Substitutions in a nanobody against a DUF4160 domain-containing protein

The target is a DUF4160 domain-containing protein from Bacteroidota.

Target sequence: MNGLRKIIAGNFIFVVMPTLLTINGIRFFFYSNENREPMHLHVTKGNASGKVWLEPEIEQAYFDGFTKAEEKVIMEAVLSNLKELKLRWNEYFSK

Starting nanobody, numbered sequentially along the chain: QWQLVESGGGLVQAGGSLRLSCTASGFTISSNTMGWYRQTAGNEREWVAAITSSGIFAHADSVKGRFTISRDNAKNTVYLQMNSLKPEDTAVYYCAASRREYAFLNGGYDYWGQGTPVTVSS

Structure prediction before any mutation:
């Protein structure tokens, strides 16, 4: 197996998680799109994690370990930056 | 009428530090999100960091651990402390203000400064 993406033994899974922004320690990022899912993003802070759908409309997929105040910040930040998040999704996952 | 005026830019060696200031007149920063952007020739402005009216800090990954944004509402001024500067940080730095709390990336900022140049030499 060759290339940087093949460091993991067995089946190669390429996890490229560029951080888009950080808000109060909450990291907003994309996973690799191995399943061709609709547009979405992931969030983490410590052991907390979450996923938000960007299409067809903004919708929480799940939050685990975040406070309700943190969930509100996540959803408001997604709404306020939606156009740029979609542009960056398309740039990252074009083709 | 409103105005944002940046200052503190200049020439600095790689690894050095600068502190940028941005003072508002004609409106108060206390109810606004304040942000810093930078631009190199031939490219679009890139968001760097922001601080909301409620004190929430946000930053781009490229400046993590190196840049800090703060505000002094009494002086109507926001600051960008830039440490561990790299040649890649060379840009014109712009201050901006928005009534929208979280519109950081390239959102509709209502007020923009004229910019202050920063050059980081290797």
């Amino acid at each position: 197996m060759n290339g940087l993406r093949k460091i993991i033994a067995g089946n190669f899974i390429f996890v490229v998680m560029p951080t888009l922004l950080t808000i109060n320690g909450i990291r907003f990022f994309f996973y690799s799109n191995e399943n061709r899912e609709p547009m979405h993003l992931h969030v983490t802070k410590g052991n907390a994690s979450g996923k938000v759908w960007l299409e067809p409309e903004i919708e929480q997929a799940y939050f685990d370990g975040f406070t309700k105040a943190e969930e509100k910040v996540i959803m408001e930040a997604v709404l306020s930056n939606l156009k740029e998040l979609k542009l960056r999704w398309n740039e990252y996952f074009s083709k | 009428q409103w105005q944002l005026v940046e200052s503190g830019g200049g020439l600095v060696q790689a690894g050095g530090s600068l502190r940028l200031s941005c003072t508002a007149s004609g409106f108060t920063i206390s109810s606004n999100t304040m942000g810093w952007y930078r631009q190199t020739a031939g490219n679009e402005r890139e968001w760097v960091a922001a601080i909301t009216s409620s004190g929430i800090f946000a930053h781009a990954d490229s400046v993590k651990g190196r840049f800090t944004i703060s505000r002094d509402n009494a002086k109507n001024t926001v600051y960008l402390q830039m440490n561990s500067l790299k040649p890649e940080d060379t840009a014109v730095y712009y201050c901006a203000a928005s009534r929208r709390e979280y519109a950081f990336l390239n959102g509709g900022y209502d007020y923009w400064g004229q910019g202050t140049p920063v050059t980081v030499s290797s």

All structures here are computed, so every effect on binding is a prediction rather than a measurement.

What does Y102S, in the binder's CDR3 loop, do to the starting design?

Result: It causes a large predicted loss. Binder Tyr102 lies against Val73, Glu76 and Ala77 on a target helix, and its backbone hydrogen-bonds to target Asn81. With serine, no reliable binding pose emerges, plausibly because so small a side chain cannot cover that surface. The starting design remains the template, the best design so far, on which each substitution is made.

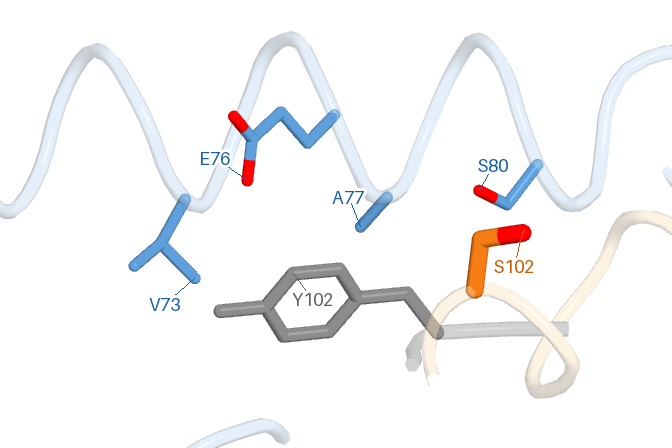
Y102S laid onto the template's pose, with the old side chain gray, the new one orange, and target Val73, Glu76, Ala77 and Ser80 blue. The close-ups each come from a single predicted structure, whose polar contacts are dashed; only those that persist from model to model count as bonds in the text.

How does F104K, further along CDR3, compare with the template?

Result: The design comes out far behind in the prediction. Binder Phe104 touches target Ile23 and makes a backbone hydrogen bond to target Asn81. The lysine design cannot be placed with confidence, which suggests that a charged chain is a poor replacement for a ring at this nonpolar contact.

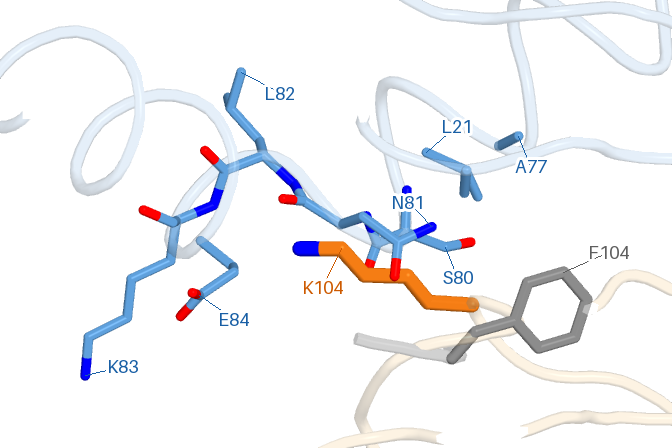
F104K laid onto the template's pose, near target residues including Leu21, Ala77, Asn81 and Glu84.

What if Y102H puts a different ring at binder position 102?

Result: This is predicted to be severely damaging, and the complex becomes uncertain. Histidine is aromatic, but it is smaller and more polar than tyrosine, so it may cover target Val73 and Ala77 less well.

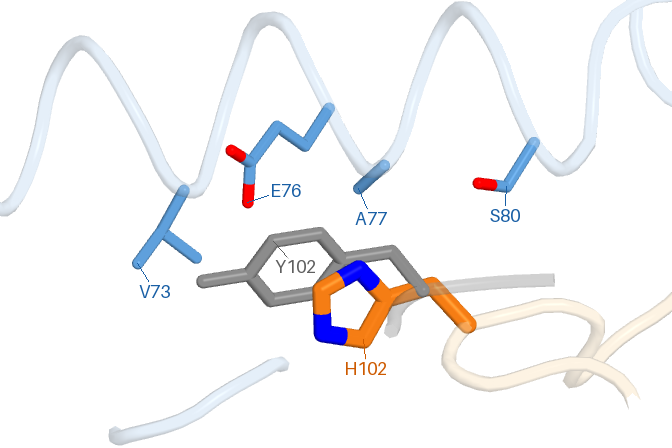
Y102H beside target Val73, Glu76, Ala77 and Ser80.

How does a nonpolar side chain fare there, in Y102V?

Result: The predicted loss is large, with no dependable pose. Valine is hydrophobic but short and branched, and it probably cannot reach along the target helix from Val73 to Ala77 as tyrosine does.

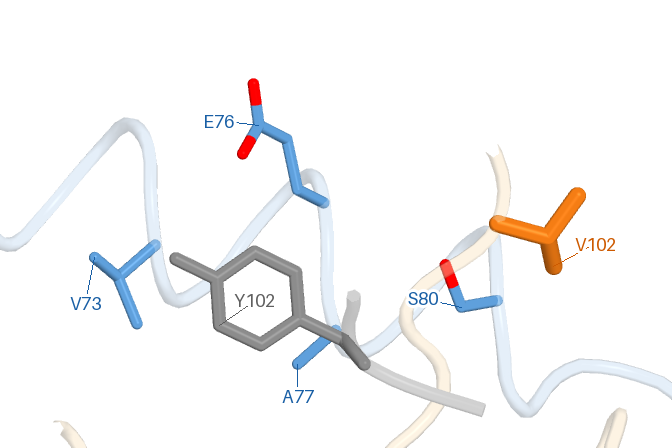
Y102V overlaid on the template's pose, with target Val73, Glu76, Ala77 and Ser80.

What follows from L105Y in the binder's CDR3?

Result: The design falls far behind in the prediction. Binder Leu105 rests between target Leu21, on a strand, and target Asn81 and Glu84, on a helix, with a backbone hydrogen bond to Asn81. Tyrosine yields no trustworthy arrangement. One possibility is that the hydroxyl at its tip would be buried without a hydrogen-bond partner.

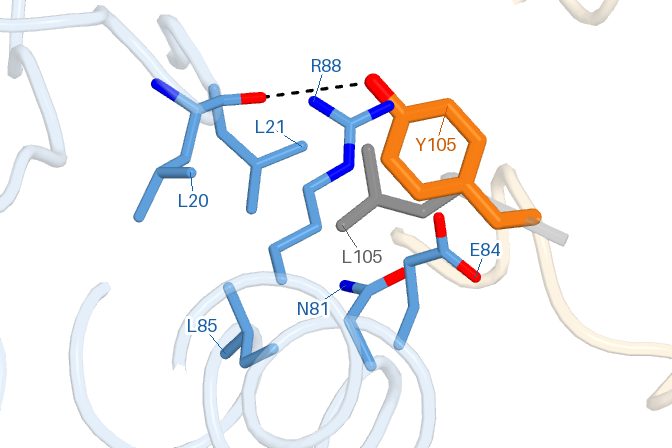
L105Y among target Leu20, Leu21, Asn81, Glu84, Leu85 and Arg88.

What happens when Y102R gives the binder a long, positive side chain?

Result: The substitution is predicted to be highly damaging. Arginine could in principle pair with target Glu76, but no credible pose supports that idea. The broad face of tyrosine seems to suit this helix better than an opposite charge does.

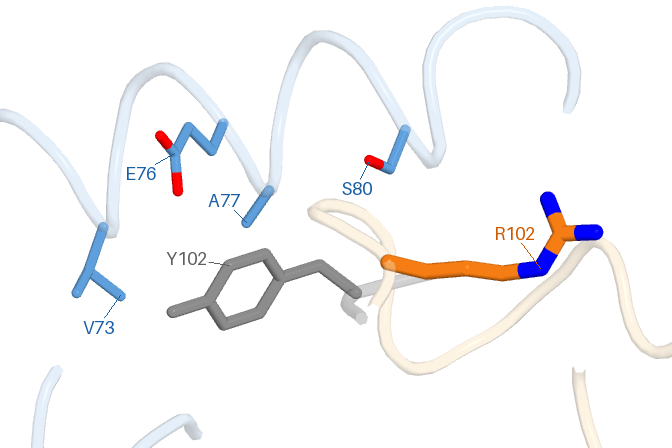
Y102R set onto the template's pose, next to target Val73, Glu76, Ala77 and Ser80.

Where does L105F leave the binder?

Result: It comes out ahead in the prediction. Binder Phe105 keeps leucine's contacts with target Leu21, Asn81 and Glu84 and also reaches target Leu85, although the backbone hydrogen bond to Asn81 is absent from this model. Fuller hydrophobic packing is the likely benefit. Phenylalanine is tyrosine without the hydroxyl, which points to that group as the trouble in L105Y. The template now carries L105F.

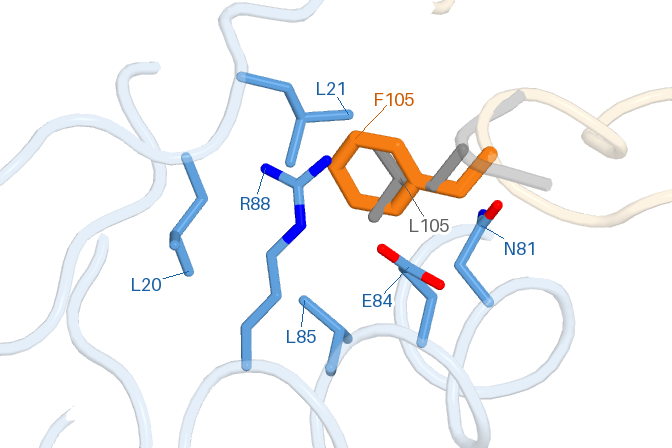
L105F with target Leu20, Leu21, Asn81, Glu84, Leu85 and Arg88.

In the binder's CDR2, what is the effect of A58N?

Result: A large predicted loss follows. The methyl group of binder Ala58 sits against Ile23 on the target strand, whereas the asparagine design finds no well-defined pose. A larger, polar amide probably fits badly in this close, nonpolar spot.

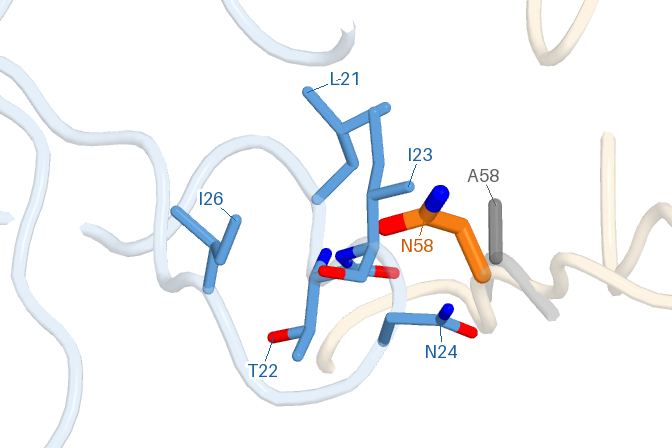
A58N laid onto the template's pose, with target Leu21, Thr22, Ile23, Asn24 and Ile26.

What about G55Y, also in CDR2?

Result: It is predicted to be strongly damaging. Binder residue 55 only grazes target Asn24, whether it is glycine or tyrosine. Elsewhere, binder Asn106 loses its hydrogen bond to the backbone of target Ser80. The local contacts do not explain the result, though glycine may allow a loop shape that tyrosine resists.

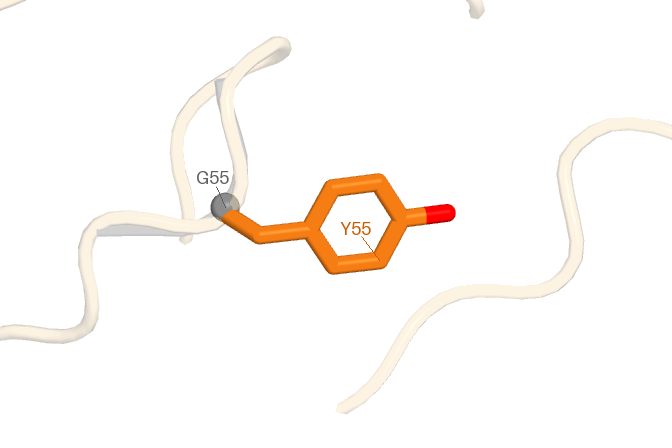
G55Y, with no target residue close enough to be drawn.

How does the binder respond to H59Y in the same loop?

Result: It comes out behind in the prediction. Binder His59 pairs with target Thr22 through a hydrogen bond between their backbones, and also presses against it. Tyrosine keeps the bond but loses the packing. New contacts from binder Phe57 to target Asn24 and from binder Lys64 to target Thr22 apparently do not compensate.

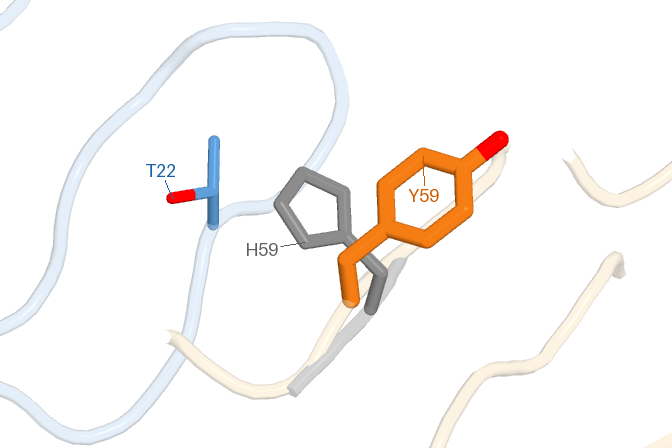
H59Y next to target Thr22.

What does F105W do by enlarging the ring at binder position 105?

Result: It is predicted to be tolerated, finishing about level with the template. Tryptophan retains the contacts with target Leu21, Asn81, Glu84 and Leu85, adds target Leu20 and makes the backbone hydrogen bond to Asn81. The site appears to have room for a larger ring, but added contacts need not improve predicted binding. The template keeps Phe105.

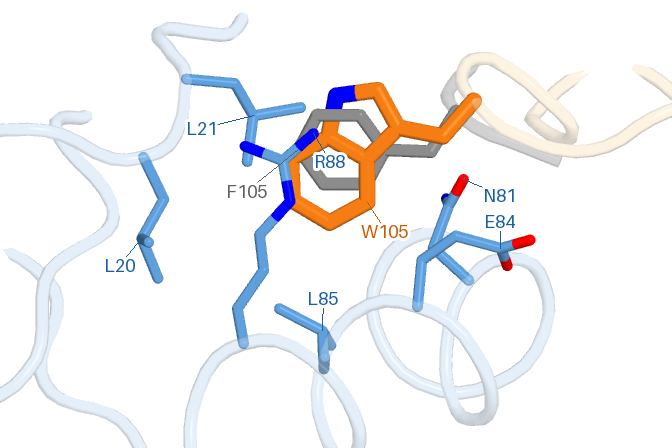
F105W among target Leu20, Leu21, Asn81, Glu84, Leu85 and Arg88.

What comes of N106G, which removes a side chain from CDR3?

Result: The predicted gain is large. Binder Asn106 hydrogen-bonds to the backbone of target Ser80, whereas Gly106 uses its own backbone to bond to target Asn81. Its neighbours also gain contacts, binder Phe104 with target Leu21 and binder Phe105 with target Leu20. Glycine's small size and flexibility may let the loop settle its rings more closely against the target strand. N106G joins L105F in the template.

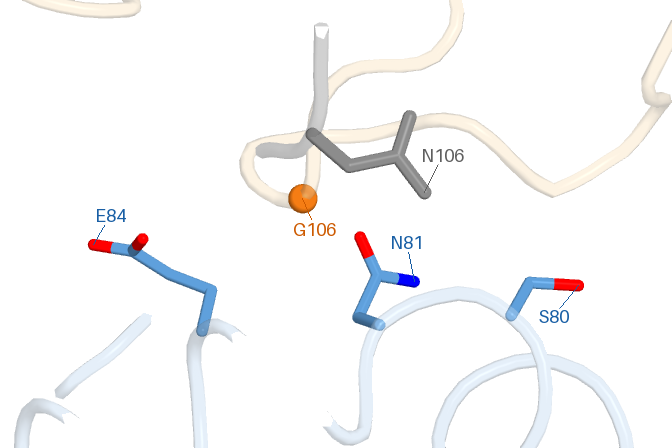
N106G beside target Ser80, Asn81 and Glu84.

On this template, how does Y102I fare?

Result: The design trails far behind in the prediction. Binder Tyr102 here contacts target Glu76 and Ala77 and still bonds through its backbone to target Asn81. Isoleucine leaves the binder's placement uncertain. As with valine, a branched aliphatic chain seems unable to stand in for the flat ring.

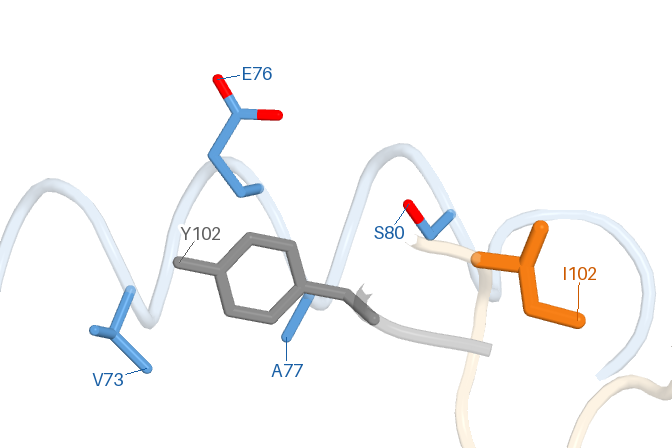
Y102I overlaid on the template's pose, near target Val73, Glu76, Ala77 and Ser80.

What happens when F57Y adds a hydroxyl in CDR2?

Result: The prediction is essentially unchanged. Binder Phe57 holds target Asn24 through hydrogen bonds from its backbone, including a link to the target's own backbone. Tyrosine preserves these and adds some packing against Asn24. The substitution is probably tolerated because the bonding is by main-chain atoms and the ring is retained. Phe57 stays in the template.

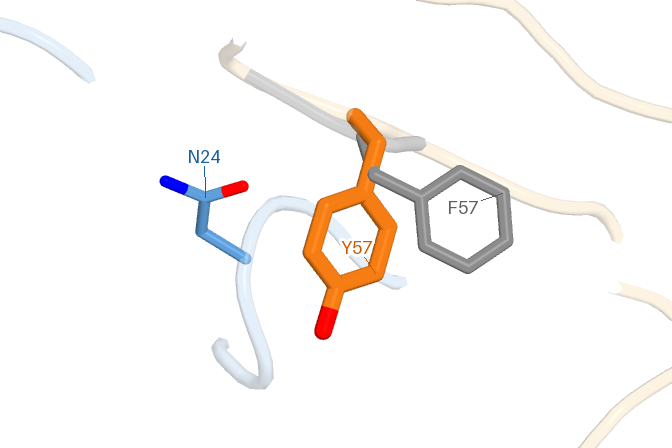
F57Y alongside target Asn24.

How does leucine compare with the binder's tyrosine in Y102L?

Result: It brings a large predicted loss. Binder Leu102 keeps the contact with target Glu76 and the backbone bond to target Asn81, but no longer touches target Ala77. Binder Ile56 also parts from target Val73, and binder Phe105 from target Arg88, while binder Phe57 gains packing against target Asn24. Tyrosine may therefore help seat the wider interface as well as cover its own patch.

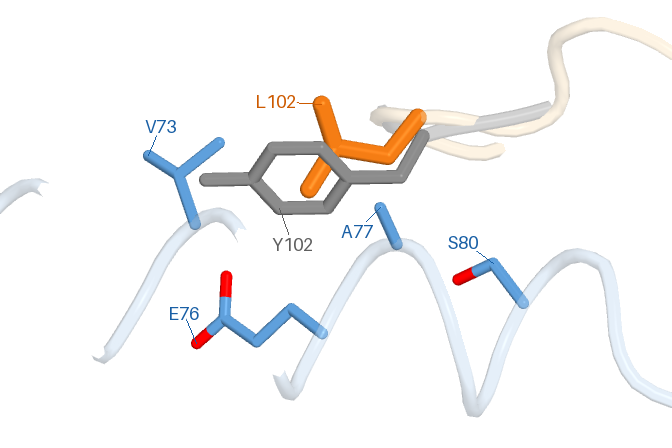
Y102L with target Val73, Glu76, Ala77 and Ser80.

What is the effect of a negative charge in CDR3, through F105D?

Result: It is predicted to be very damaging. In the current template, binder Phe105 nestles among target Leu20, Leu21, Asn81, Glu84, Leu85 and Arg88, and its backbone bonds to Asn81. Aspartate gives no convincing pose. Although it might pair with Arg88, losing the ring and placing a charge among leucines and near Glu84 probably costs much more.

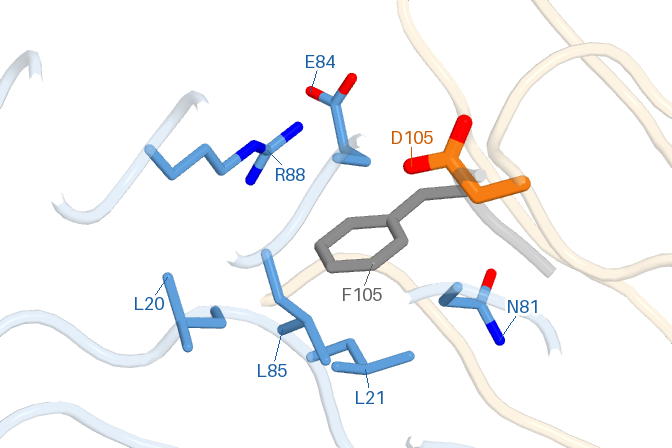
F105D laid onto the template's pose, among target Leu20, Leu21, Asn81, Glu84, Leu85 and Arg88.

What if F57L makes binder position 57 aliphatic?

Result: The design comes out behind in the prediction. Leucine maintains the backbone hydrogen bonds to target Asn24, so the local contacts do not account for the loss. Elsewhere, binder Tyr102 loses touch with target Ala77, hinting that a ring at position 57 supports the interface indirectly.

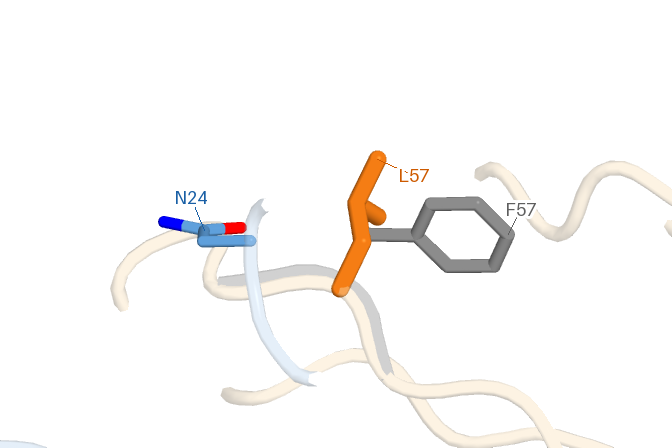
F57L beside target Asn24.

Next door in CDR2, what does I56F do?

Result: The predicted loss is large. Binder Ile56 touches both Asn24 in a target loop and Val73 on the target helix. With phenylalanine the complex cannot be modelled reliably, perhaps because the longer, rigid ring does not fit between them.

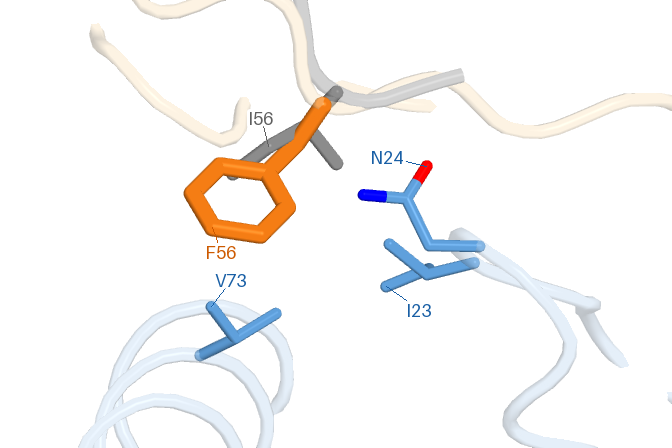
I56F with target Ile23, Asn24 and Val73.

The best design overall carries L105F/N106G. It comes out far ahead of the starting nanobody in the prediction, and its interface is modelled with confidence.

Final sequence: QWQLVESGGGLVQAGGSLRLSCTASGFTISSNTMGWYRQTAGNEREWVAAITSSGIFAHADSVKGRFTISRDNAKNTVYLQMNSLKPEDTAVYYCAASRREYAFFGGGYDYWGQGTPVTVSS

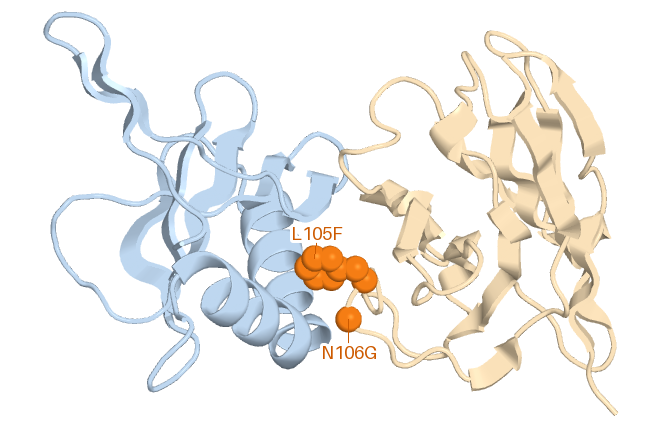
The whole final complex, with the target pale blue, the binder pale orange and the L105F/N106G positions shown as orange spheres.

Against this target, the predictions favor a binder whose CDR3 lays aromatic rings across the helical surface and the neighbouring strand. Binder position 102 does best with tyrosine, against target Glu76 and Ala77, and binder Phe104 covers target Leu21, Ile23 and Ala77. Position 105 prefers phenylalanine, or about equally tryptophan, among target Leu20, Leu21 and Leu85. Glycine is favored over asparagine at 106, and the backbone at each of these positions hydrogen-bonds to target Asn81.

In CDR2, the predictions favor backbone pairing from binder Phe57 to target Asn24 and from binder His59 to target Thr22, with tyrosine also acceptable at 57. Binder Ile56 and Ala58 supply compact nonpolar contacts, and Gly55 is worth keeping despite scarcely meeting the target. The binder's framework residues Trp47 and Asp61 touch target Leu21 and Thr19 respectively, but their preferences are untested.

The binder substitutions that the predictions advise against are small, aliphatic or charged residues or histidine at 102, lysine at 104, and tyrosine or aspartate at 105. In CDR2, they disfavor leucine at 57 and the bulkier side chains tried at 55, 56, 58 and 59.